# Antibody Fv mutants against a Selenomonas helix-turn-helix protein

The target was the putative helix-turn-helix protein, YlxM / p13 like, from Selenomonas.

Target sequence: MNQKSKDARSQLKRATRREFERLVYEAMLTPMQEHIIRLHIVKDVSVPIIAMRMALSETTVRNNLAAIYDKVAKI

Starting Fv, with heavy (HC) and light (LC) chains each numbered sequentially: VH: EVQLVESGGGLVQPGGSLRLSCAASGFSSDDPVMHWVRQAPGQGLEWVAYIDTDNGFTSYADSVKGRFTISADTSKNTAYLQMNSLRAEDTAVYYCARIEYTNDPKDPRSGLAYWGQGTLVTVSS VL: DIQMTQSPSSLSASVGDRVTITCRASQSTDSRLAWYQQKPGKAPKLLIYSDSTLQSGVPSRFSGSRSGTDFTLTISSLQPEDFATYYCQQQGSYPPSLTFGQGTKVEIK

Predicted starting complex, target first:
Amino acid sequence: MNQKSKDARSQLKRATRREFERLVYEAMLTPMQEHIIRLHIVKDVSVPIIAMRMALSETTVRNNLAAIYDKVAKI
Amino acid sequence: EVQLVESGGGLVQPGGSLRLSCAASGFSSDDPVMHWVRQAPGQGLEWVAYIDTDNGFTSYADSVKGRFTISADTSKNTAYLQMNSLRAEDTAVYYCARIEYTNDPKDPRSGLAYWGQGTLVTVSS
Amino acid sequence: DIQMTQSPSSLSASVGDRVTITCRASQSTDSRLAWYQQKPGKAPKLLIYSDSTLQSGVPSRFSGSRSGTDFTLTISSLQPEDFATYYCQQQGSYPPSLTFGQGTKVEIK
């Protein structure tokens, strides 16, 4: 994960609830991406568990997390 | 020590409504995922509905979409199945079931480890 | 949708026999297949999860395996208490759903 994506992840993790909701809204995430990021950042659910709960592969979850962080970094 | 107890089954006419409840109890951490699974007399198991209470996501079998609604009250550790426009083919024992949730990345358990004893719904004139 | 084809639909065996039940998925899946035992008038009981992992409290004579899209439940030495119907179950693709096989009734001769 590159530095811009690490910064975006850190920004999401440190956000207040209001700030998190703003970032998610402005990043224009797909519905699936929004569900992934809420589980991962807000609920602290790990990638393998997200994959199991959402009926996705772990690769799909990781790829979508990378895409989410790229979108947030472009705000 | 986790218990699941279904209630709300009974006899109802076609076109009628019933609301099933699934109360969970025990010392386990909260499990955000609940399923409803049904079994018609002499038949196999059929998945009905799913809810994930962490994100409010729901999904339904095609046979019940638009007629059934799953919901949950996390403060009561209870899930509900609102069944509307009931048909004879909805006659079944309805089970609620849960995974053994651990949030352990090395053991993502998807099997339904916990089941209630079921509640019978009979849809008949 | 992933469809599960379970075979046989029924079988008869003697105490001590090795029993094999198979499920075939219609497409490649993640390692999330489960096996259940159900006795008359009772709720299903989880035996195996994640294709081959034995649930706690289940006797070691039960085992699960996978080869491609073919899944096998094996009972190495059938016991009288193993008279039951067995179901496989796979997780569908997003959005979440479950798919059960049609069941295999195991009768003791």
């Amino acid at each position: 994960m590159n530095q811009k994506s690490k910064d975006a992840r850190s920004q999401l993790k440190r956000a207040t609830r209001r700030e998190f909701e703003r970032l998610v809204y402005e990043a224009m995430l797909t519905p699936m991406q929004e569900h992934i990021i809420r589980l991962h950042i807000v609920k602290d659910v790990s990638v393998p568990i997200i994959a199991m709960r959402m009926a996705l592969s772990e690769t799909t979850v990781r790829n979508n997390l990378a895409a989410i962080y790229d979108k947030v970094a472009k705000i | 020590e986790v218990q699941l107890v279904e209630s709300g089954g009974g006899l109802v006419q076609p076109g009628g409504s019933l609301r099933l409840s699934c109360a969970a109890s025990g010392f386990s951490s909260d499990d955000p995922v609940m399923h409803w699974v049904r079994q018609a007399p002499g038949q196999g198991l059929e998945w009905v509905a799913y809810i994930d209470t962490d994100n409010g996501f729901t999904s339904y079998a095609d046979s019940v979409k638009g007629r059934f609604t799953i919901s949950a009250d996390t403060s009561k550790n209870t899930a509900y199945l609102q069944m509307n426009s009931l048909r004879a083919e909805d006659t079944a024992v309805y089970y609620c079931a849960r995974i053994e949730y651990t949030n352990d990345p090395k053991d993502p358990r998807s099997g339904l480890a916990y089941w209630g004893q079921g509640t019978l719904v009979t849809v008949s004139s | 949708d992933i469809q599960m084809t379970q075979s046989p639909s029924s079988l008869s065996a003697s105490v001590g026999d090795r029993v094999t039940i198979t499920c075939r998925a219609s497409q490649s899946t993640d390692s999330r297949l489960a096996w259940y035992q159900q006795k008359p008038g009772k709720a299903p009981k989880l035996l195996i999860y994640s294709d081959s992992t034995l649930q706690s409290g289940v006797p070691s004579r039960f085992s699960g395996s996978r080869s491609g899209t073919d899944f096998t439940l094996t009972i190495s030495s059938l016991q009288p208490e193993d008279f039951a119907t067995y179901y496989c179950q796979q997780q569908g693709s997003y959005p979440p759903s479950l798919t059960f096989g049609q069941g295999t009734k195991v009768e003791i001769k």

All structures and effects on binding described here were inferred by computation, and none was measured.

## HC CDR1, HC CDR3 and the LC loops

HC P32Y was predicted to be neutral relative to the starting Fv, which remained the reference. Proline and tyrosine both rested against target Arg53, so the larger ring found no new partner. Elsewhere, contacts with target Pro31 and Ser57 appeared, while HC Tyr101 lost its hydrogen bond to target Arg53.

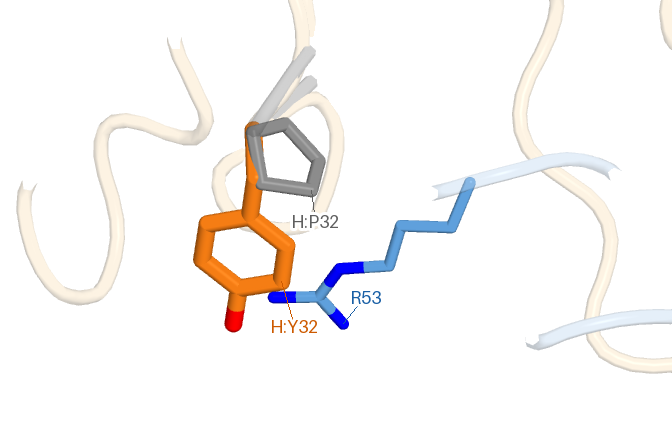
HC P32Y beside target Arg53, with the old binder overlaid on the new pose, the old side chain gray, the new one orange and the target blue. Throughout, dashed lines are the polar contacts of just the one model drawn; the text follows the consensus of the predictions, so the two can differ.

HC R109Y with LC Y94W was strongly disfavored by the calculation. HC Arg109 had only grazed target Met52, whereas LC Tyr94 had contacted target Met32, Met54 and Leu56 and hydrogen-bonded to His35 and the Ala55 backbone. The mutant could not be placed reliably on the target, leaving the loss without a structural explanation.

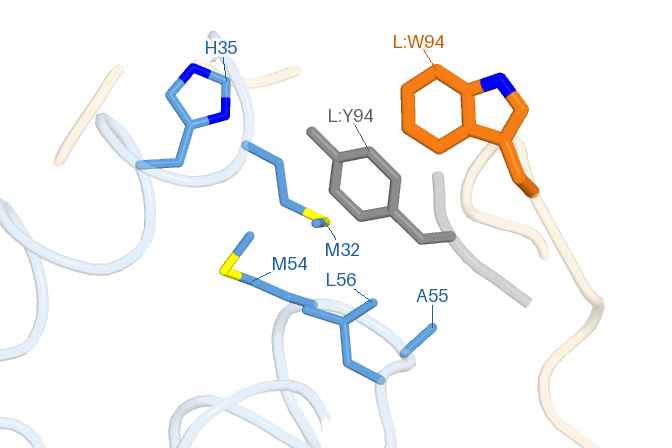
LC Y94W, overlaid on the earlier pose, with target Met32, His35, Met54, Ala55 and Leu56.

For LC D30S/Q91I, predicted affinity was lower. LC Gln91 had hydrogen-bonded to the backbone of target Met52, which an isoleucine side chain cannot do, although contact with target Ala55 survived. LC Ser30 also lost the aspartate's marginal contact with target Leu56 and Ser57, so either change could have contributed.

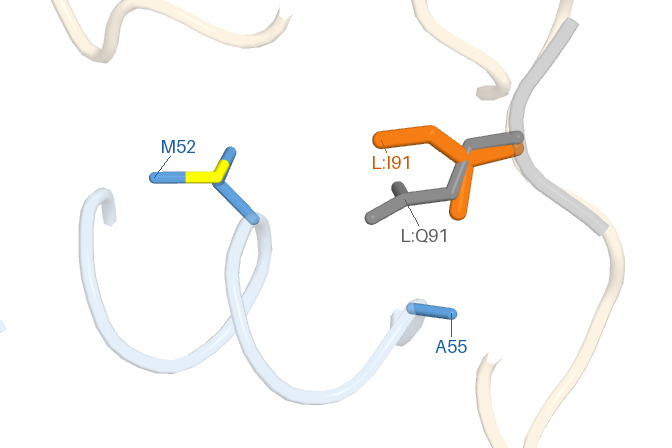
LC Q91I with target Met52 and Ala55.

HC S110I underperformed in silico. The isoleucine in CDR3 turned a glancing contact with target Met52 into close packing, but HC Tyr101 lost its hydrogen bond to target Arg53. The added bulk may have disturbed the loop more than the nonpolar contact repaid.

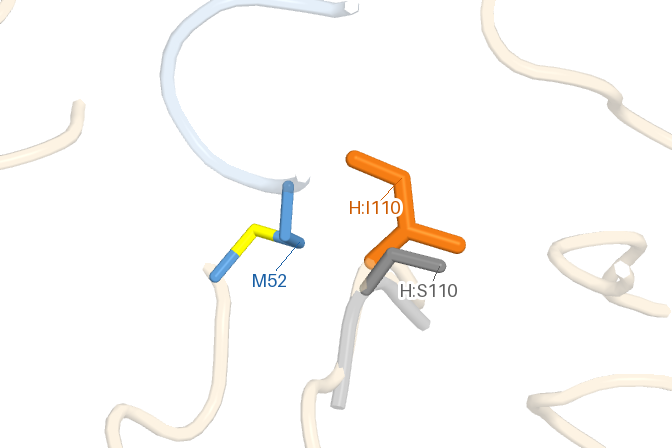
HC S110I with target Met52.

## LC CDR1 and its neighbors

LC R32V/Y94W left predicted affinity essentially unchanged and was not retained. LC Arg32 had touched target Met52 and hydrogen-bonded to the backbone of Ala51 and Leu56, while valine made no lasting contact. LC Trp94 kept only target Met32 among the tyrosine's partners. The contacts did not explain why these losses were tolerated.

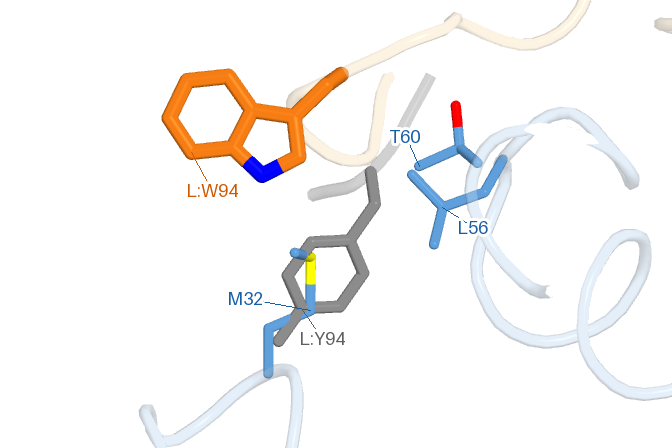
LC Y94W with target Met32, Leu56 and Thr60, the old binder overlaid on the new pose.

LC R32Y gave a predicted gain and became the reference. The tyrosine exchanged the arginine's contacts for a hydrogen bond to target Glu58, whose carboxylate suits a hydroxyl donor. HC Asp52 and Phe57 reached target His35 and Pro31, respectively, and LC Gln91 bonded to the backbone of target Leu56. With contacts shifting in both chains, the benefit may have come partly from a resettling of the whole Fv.

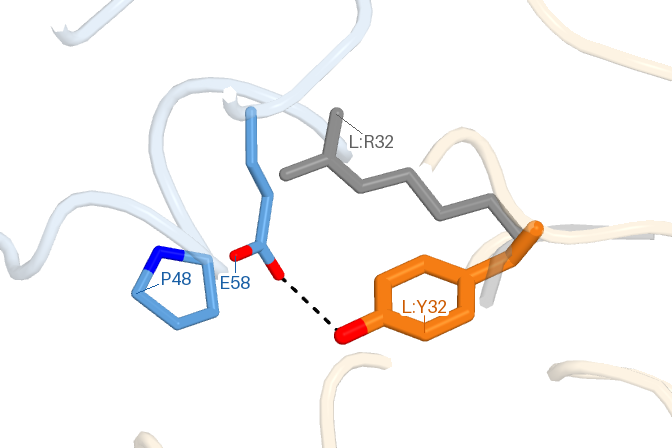
LC R32Y with target Pro48 and Glu58, the old binder overlaid on the new pose.

## The HC tyrosines and LC CDR3

Combining HC Y50F with LC G92L produced a large predicted loss. HC Phe50 lay against target Met54 as the tyrosine had. LC Gly92 had shared a main-chain hydrogen bond with target Ser57, whereas leucine merely brushed target Ala55. The salt bridge from LC Asp30 to target Arg62 and the bond from LC Ser93 to target Thr60 also disappeared. Glycine may have allowed a loop shape that leucine could not adopt, though a cost from the missing HC hydroxyl was not excluded.

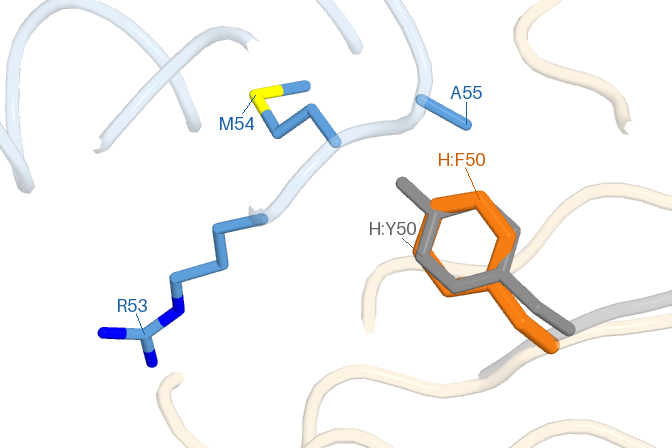
HC Y50F with target Arg53, Met54 and Ala55.

HC Y101K with LC Y94F was predicted to be deleterious. HC Tyr101 had covered target Ile49, Met52 and Arg53 and hydrogen-bonded to the arginine, but lysine held none of these contacts. LC Phe94 still met target Met32. The likelier cause was therefore the exchange of a broad ring for a flexible cation near a positively charged target residue.

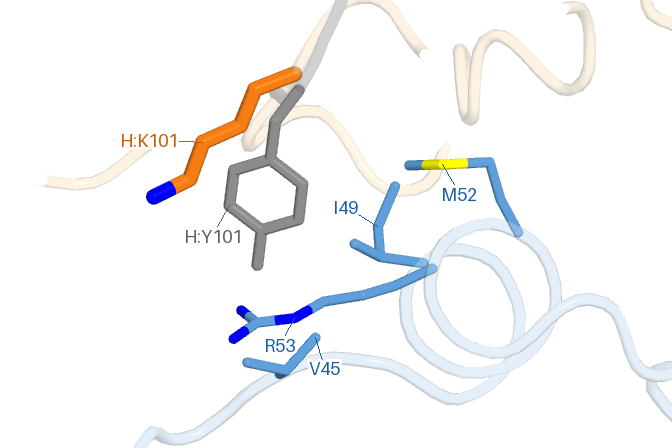
HC Y101K with target Val45, Ile49, Met52 and Arg53.

The mutant carrying HC S29K and LC S93D outperformed the reference in silico, and both changes were carried forward. LC Ser93 had made a backbone hydrogen bond to target Thr60. Aspartate bonded to target Thr60 and to both the side chain and backbone of Ser57, a cluster of donors well suited to a carboxylate. HC position 29 had no persistent target contact before or after, making the aspartate the more plausible source of the gain, although it was not tested alone.

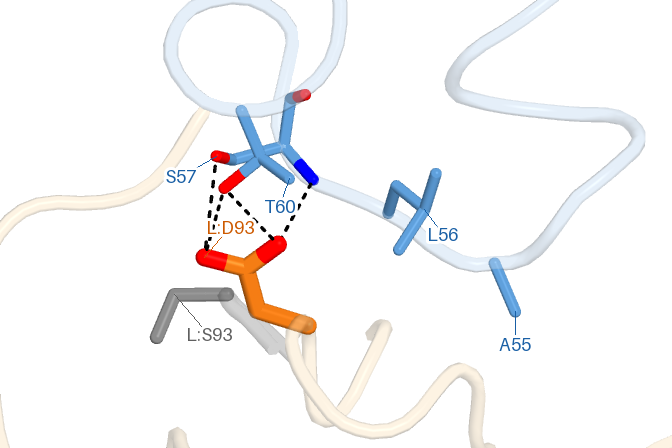
LC S93D with target Ala55, Leu56, Ser57 and Thr60.

## The paired CDR3 loops

With HC T102I and LC P96M, predicted affinity was much lower. HC position 102 stayed at the fringe of target Ile49 and Met52. LC Pro96 had sat against target Met32 and Leu56, whereas methionine contacted Met54, Ala55 and Leu56. LC Asp30 also let go of target Glu58, and the hydrogen bond from HC Tyr50 moved from the backbone of target Met54 to that of Arg53. Losing the rigid proline may have shifted the fit.

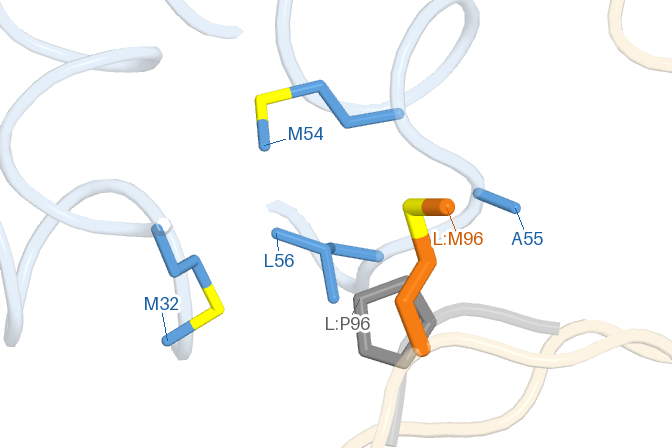
LC P96M with target Met32, Met54, Ala55 and Leu56.

HC R109W with LC S97M was predicted to be strongly deleterious. LC Ser97 had shared a main-chain hydrogen bond with target Ala55, and HC Arg109 had only skimmed target Met52. No dependable binding arrangement emerged, as with the earlier aromatic change at HC position 109. This hinted at a structural role for the arginine, but both mutants carried a second change.

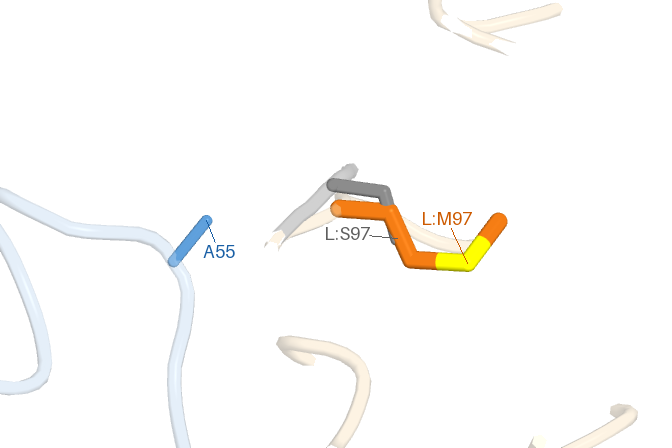
LC S97M with target Ala55.

## HC CDR2, LC CDR3 and adjoining residues

HC N55Y with LC Q91H was favored by the calculation and became the reference. HC Asn55 had contacted and hydrogen-bonded to target His35. Tyrosine gave up the bond but spread across target His35, Arg38 and Lys43, whose ring and long side chains offer surfaces for an aromatic group. LC Gln91 had by then contacted only target Ala55, while histidine fitted against Met52, Ala55 and Leu56 and bonded to the Leu56 backbone. Broader coverage at either site could have outweighed the loss of the bonds from LC Tyr32 to target Pro48 and Glu58.

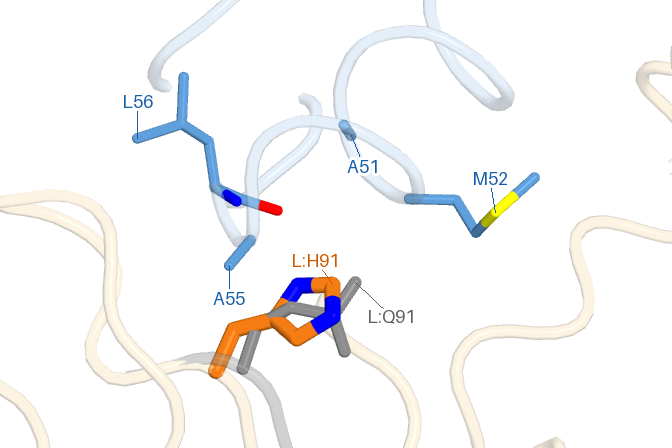
LC Q91H with target Ala51, Met52, Ala55 and Leu56.

HC Y101F with LC P96V led to a predicted loss. Lacking the hydroxyl, HC Phe101 still touched target Arg53 but no longer hydrogen-bonded to it or reached target Ile49 and Met52. LC Val96 kept the proline's partners and added target Met54, while HC Tyr50 lost its hold on that methionine. Either disturbance could have been responsible.

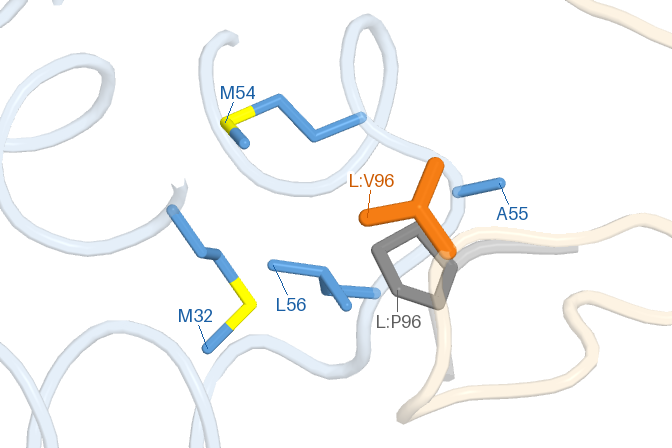
LC P96V with target Met32, Met54, Ala55 and Leu56.

HC V33Y/D54T underperformed by a wide margin in silico. HC Asp54 had formed salt bridges with target Lys43 and Arg53. Threonine touched target Leu39 and Lys43 and hydrogen-bonded to Arg53, but offered no countercharge. HC Tyr33 made only faint contact where valine had rested on target Arg53. Lost charge pairing and a poorly fitting ring were both plausible causes.

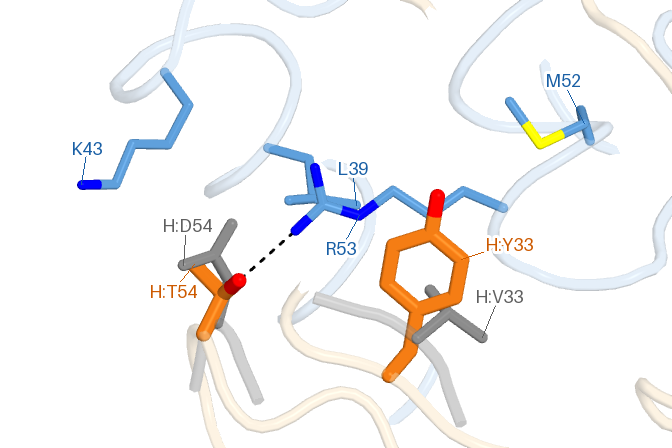
HC V33Y/D54T with target Leu39, Lys43, Met52 and Arg53.

For HC V33A/Y55F, predicted affinity was lower. HC Phe55 kept the tyrosine's partners and added target Leu39 and Val42, but the short HC Ala33 scarcely reached target Arg53. HC Tyr50 also lost its bond to the backbone of target Met54. The wider nonpolar contact apparently failed to compensate for these losses or for the missing hydroxyl.

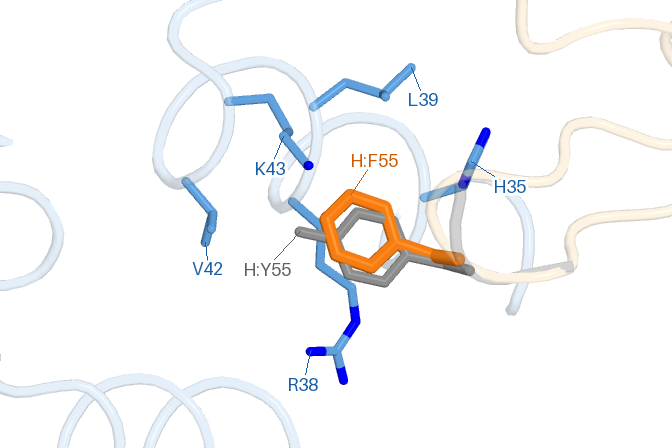
HC Y55F with target His35, Arg38, Leu39, Val42 and Lys43.

HC Y55V alone caused a large predicted loss. Valine touched target His35 and Leu39 but no longer Arg38 or Lys43, and LC Asp30 lost its hydrogen bonding to target Thr59. This isolated change supported the inference that HC position 55 benefited from a ring large enough to span the patch.

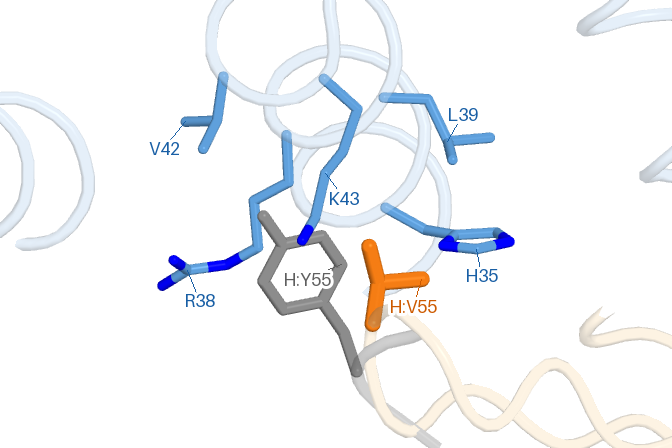
HC Y55V with target His35, Arg38, Leu39, Val42 and Lys43.

LC H91R/D93N was disfavored by the calculation. LC Arg91 kept target Ala55 and bonded to the Ala51 backbone, but abandoned Met52 and Leu56. LC Asn93 retained hydrogen bonds to target Ser57 and Thr60, yet lost the Ser57 backbone bond and the aspartate's close packing. Both changes appeared to loosen the fit around this target loop.

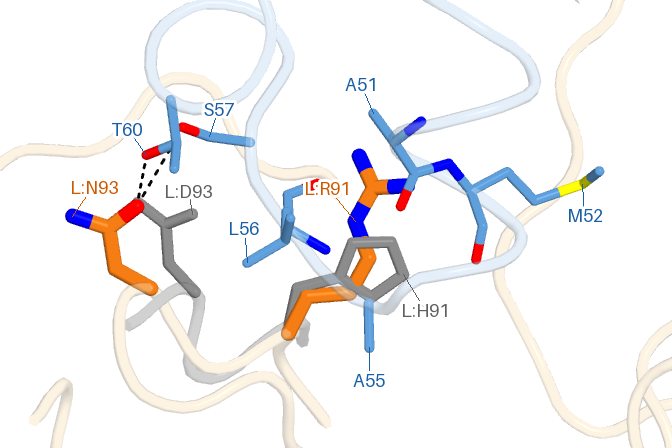
LC H91R/D93N with target Ala51, Met52, Ala55, Leu56, Ser57 and Thr60.

## The interface as a whole

The best design carried HC S29K/N55Y and LC R32Y/Q91H/S93D. Its predicted affinity was far higher than that of the starting Fv, and its interface was modelled with confidence.

Final sequence: VH: EVQLVESGGGLVQPGGSLRLSCAASGFSKDDPVMHWVRQAPGQGLEWVAYIDTDYGFTSYADSVKGRFTISADTSKNTAYLQMNSLRAEDTAVYYCARIEYTNDPKDPRSGLAYWGQGTLVTVSS VL: DIQMTQSPSSLSASVGDRVTITCRASQSTDSYLAWYQQKPGKAPKLLIYSDSTLQSGVPSRFSGSRSGTDFTLTISSLQPEDFATYYCQQHGDYPPSLTFGQGTKVEIK

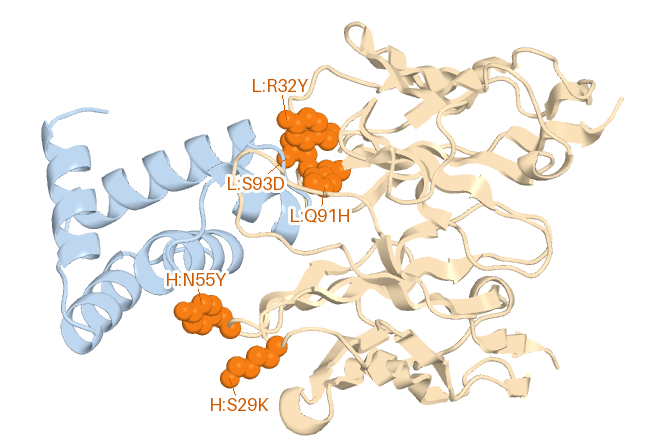
The final complex, with the target pale blue, the binder pale orange and side chains that differ from the start as orange spheres.

On the HC side, the predictions favored acidic and aromatic residues facing the target's basic surface. HC Asp52 and Asp54 paired with target Arg53, the latter also with Lys43, while HC Val33 and Tyr101 flanked the arginine. HC Tyr55 spanned target His35, Arg38 and Lys43, and its advantage over valine was shown in isolation. HC Tyr50, Phe57, Ile99 and Pro108 supplied rings and nonpolar surface for target Met32, Met52 and Met54.

On the LC side, the predictions favored compact polar residues along target Ala55 to Thr60, namely His91, Asp93 and Asp30, with Gly92 and Pro96 plausibly maintaining loop shape. Tyrosine was preferred to arginine at LC position 32, although its direct contacts did not persist in the final model.

The calculations argued against removing the charge of HC Asp54, replacing HC Tyr101, resizing HC Val33, placing aromatics at HC position 109, or adding bulk at HC position 110 and LC positions 92, 96 and 97. Most of these cautions rested on paired changes and remained tentative for any single position. Across the mutants, extra nonpolar contact was generally not favored when it cost the hydrogen bonds and salt bridges around target Arg53 and Met54.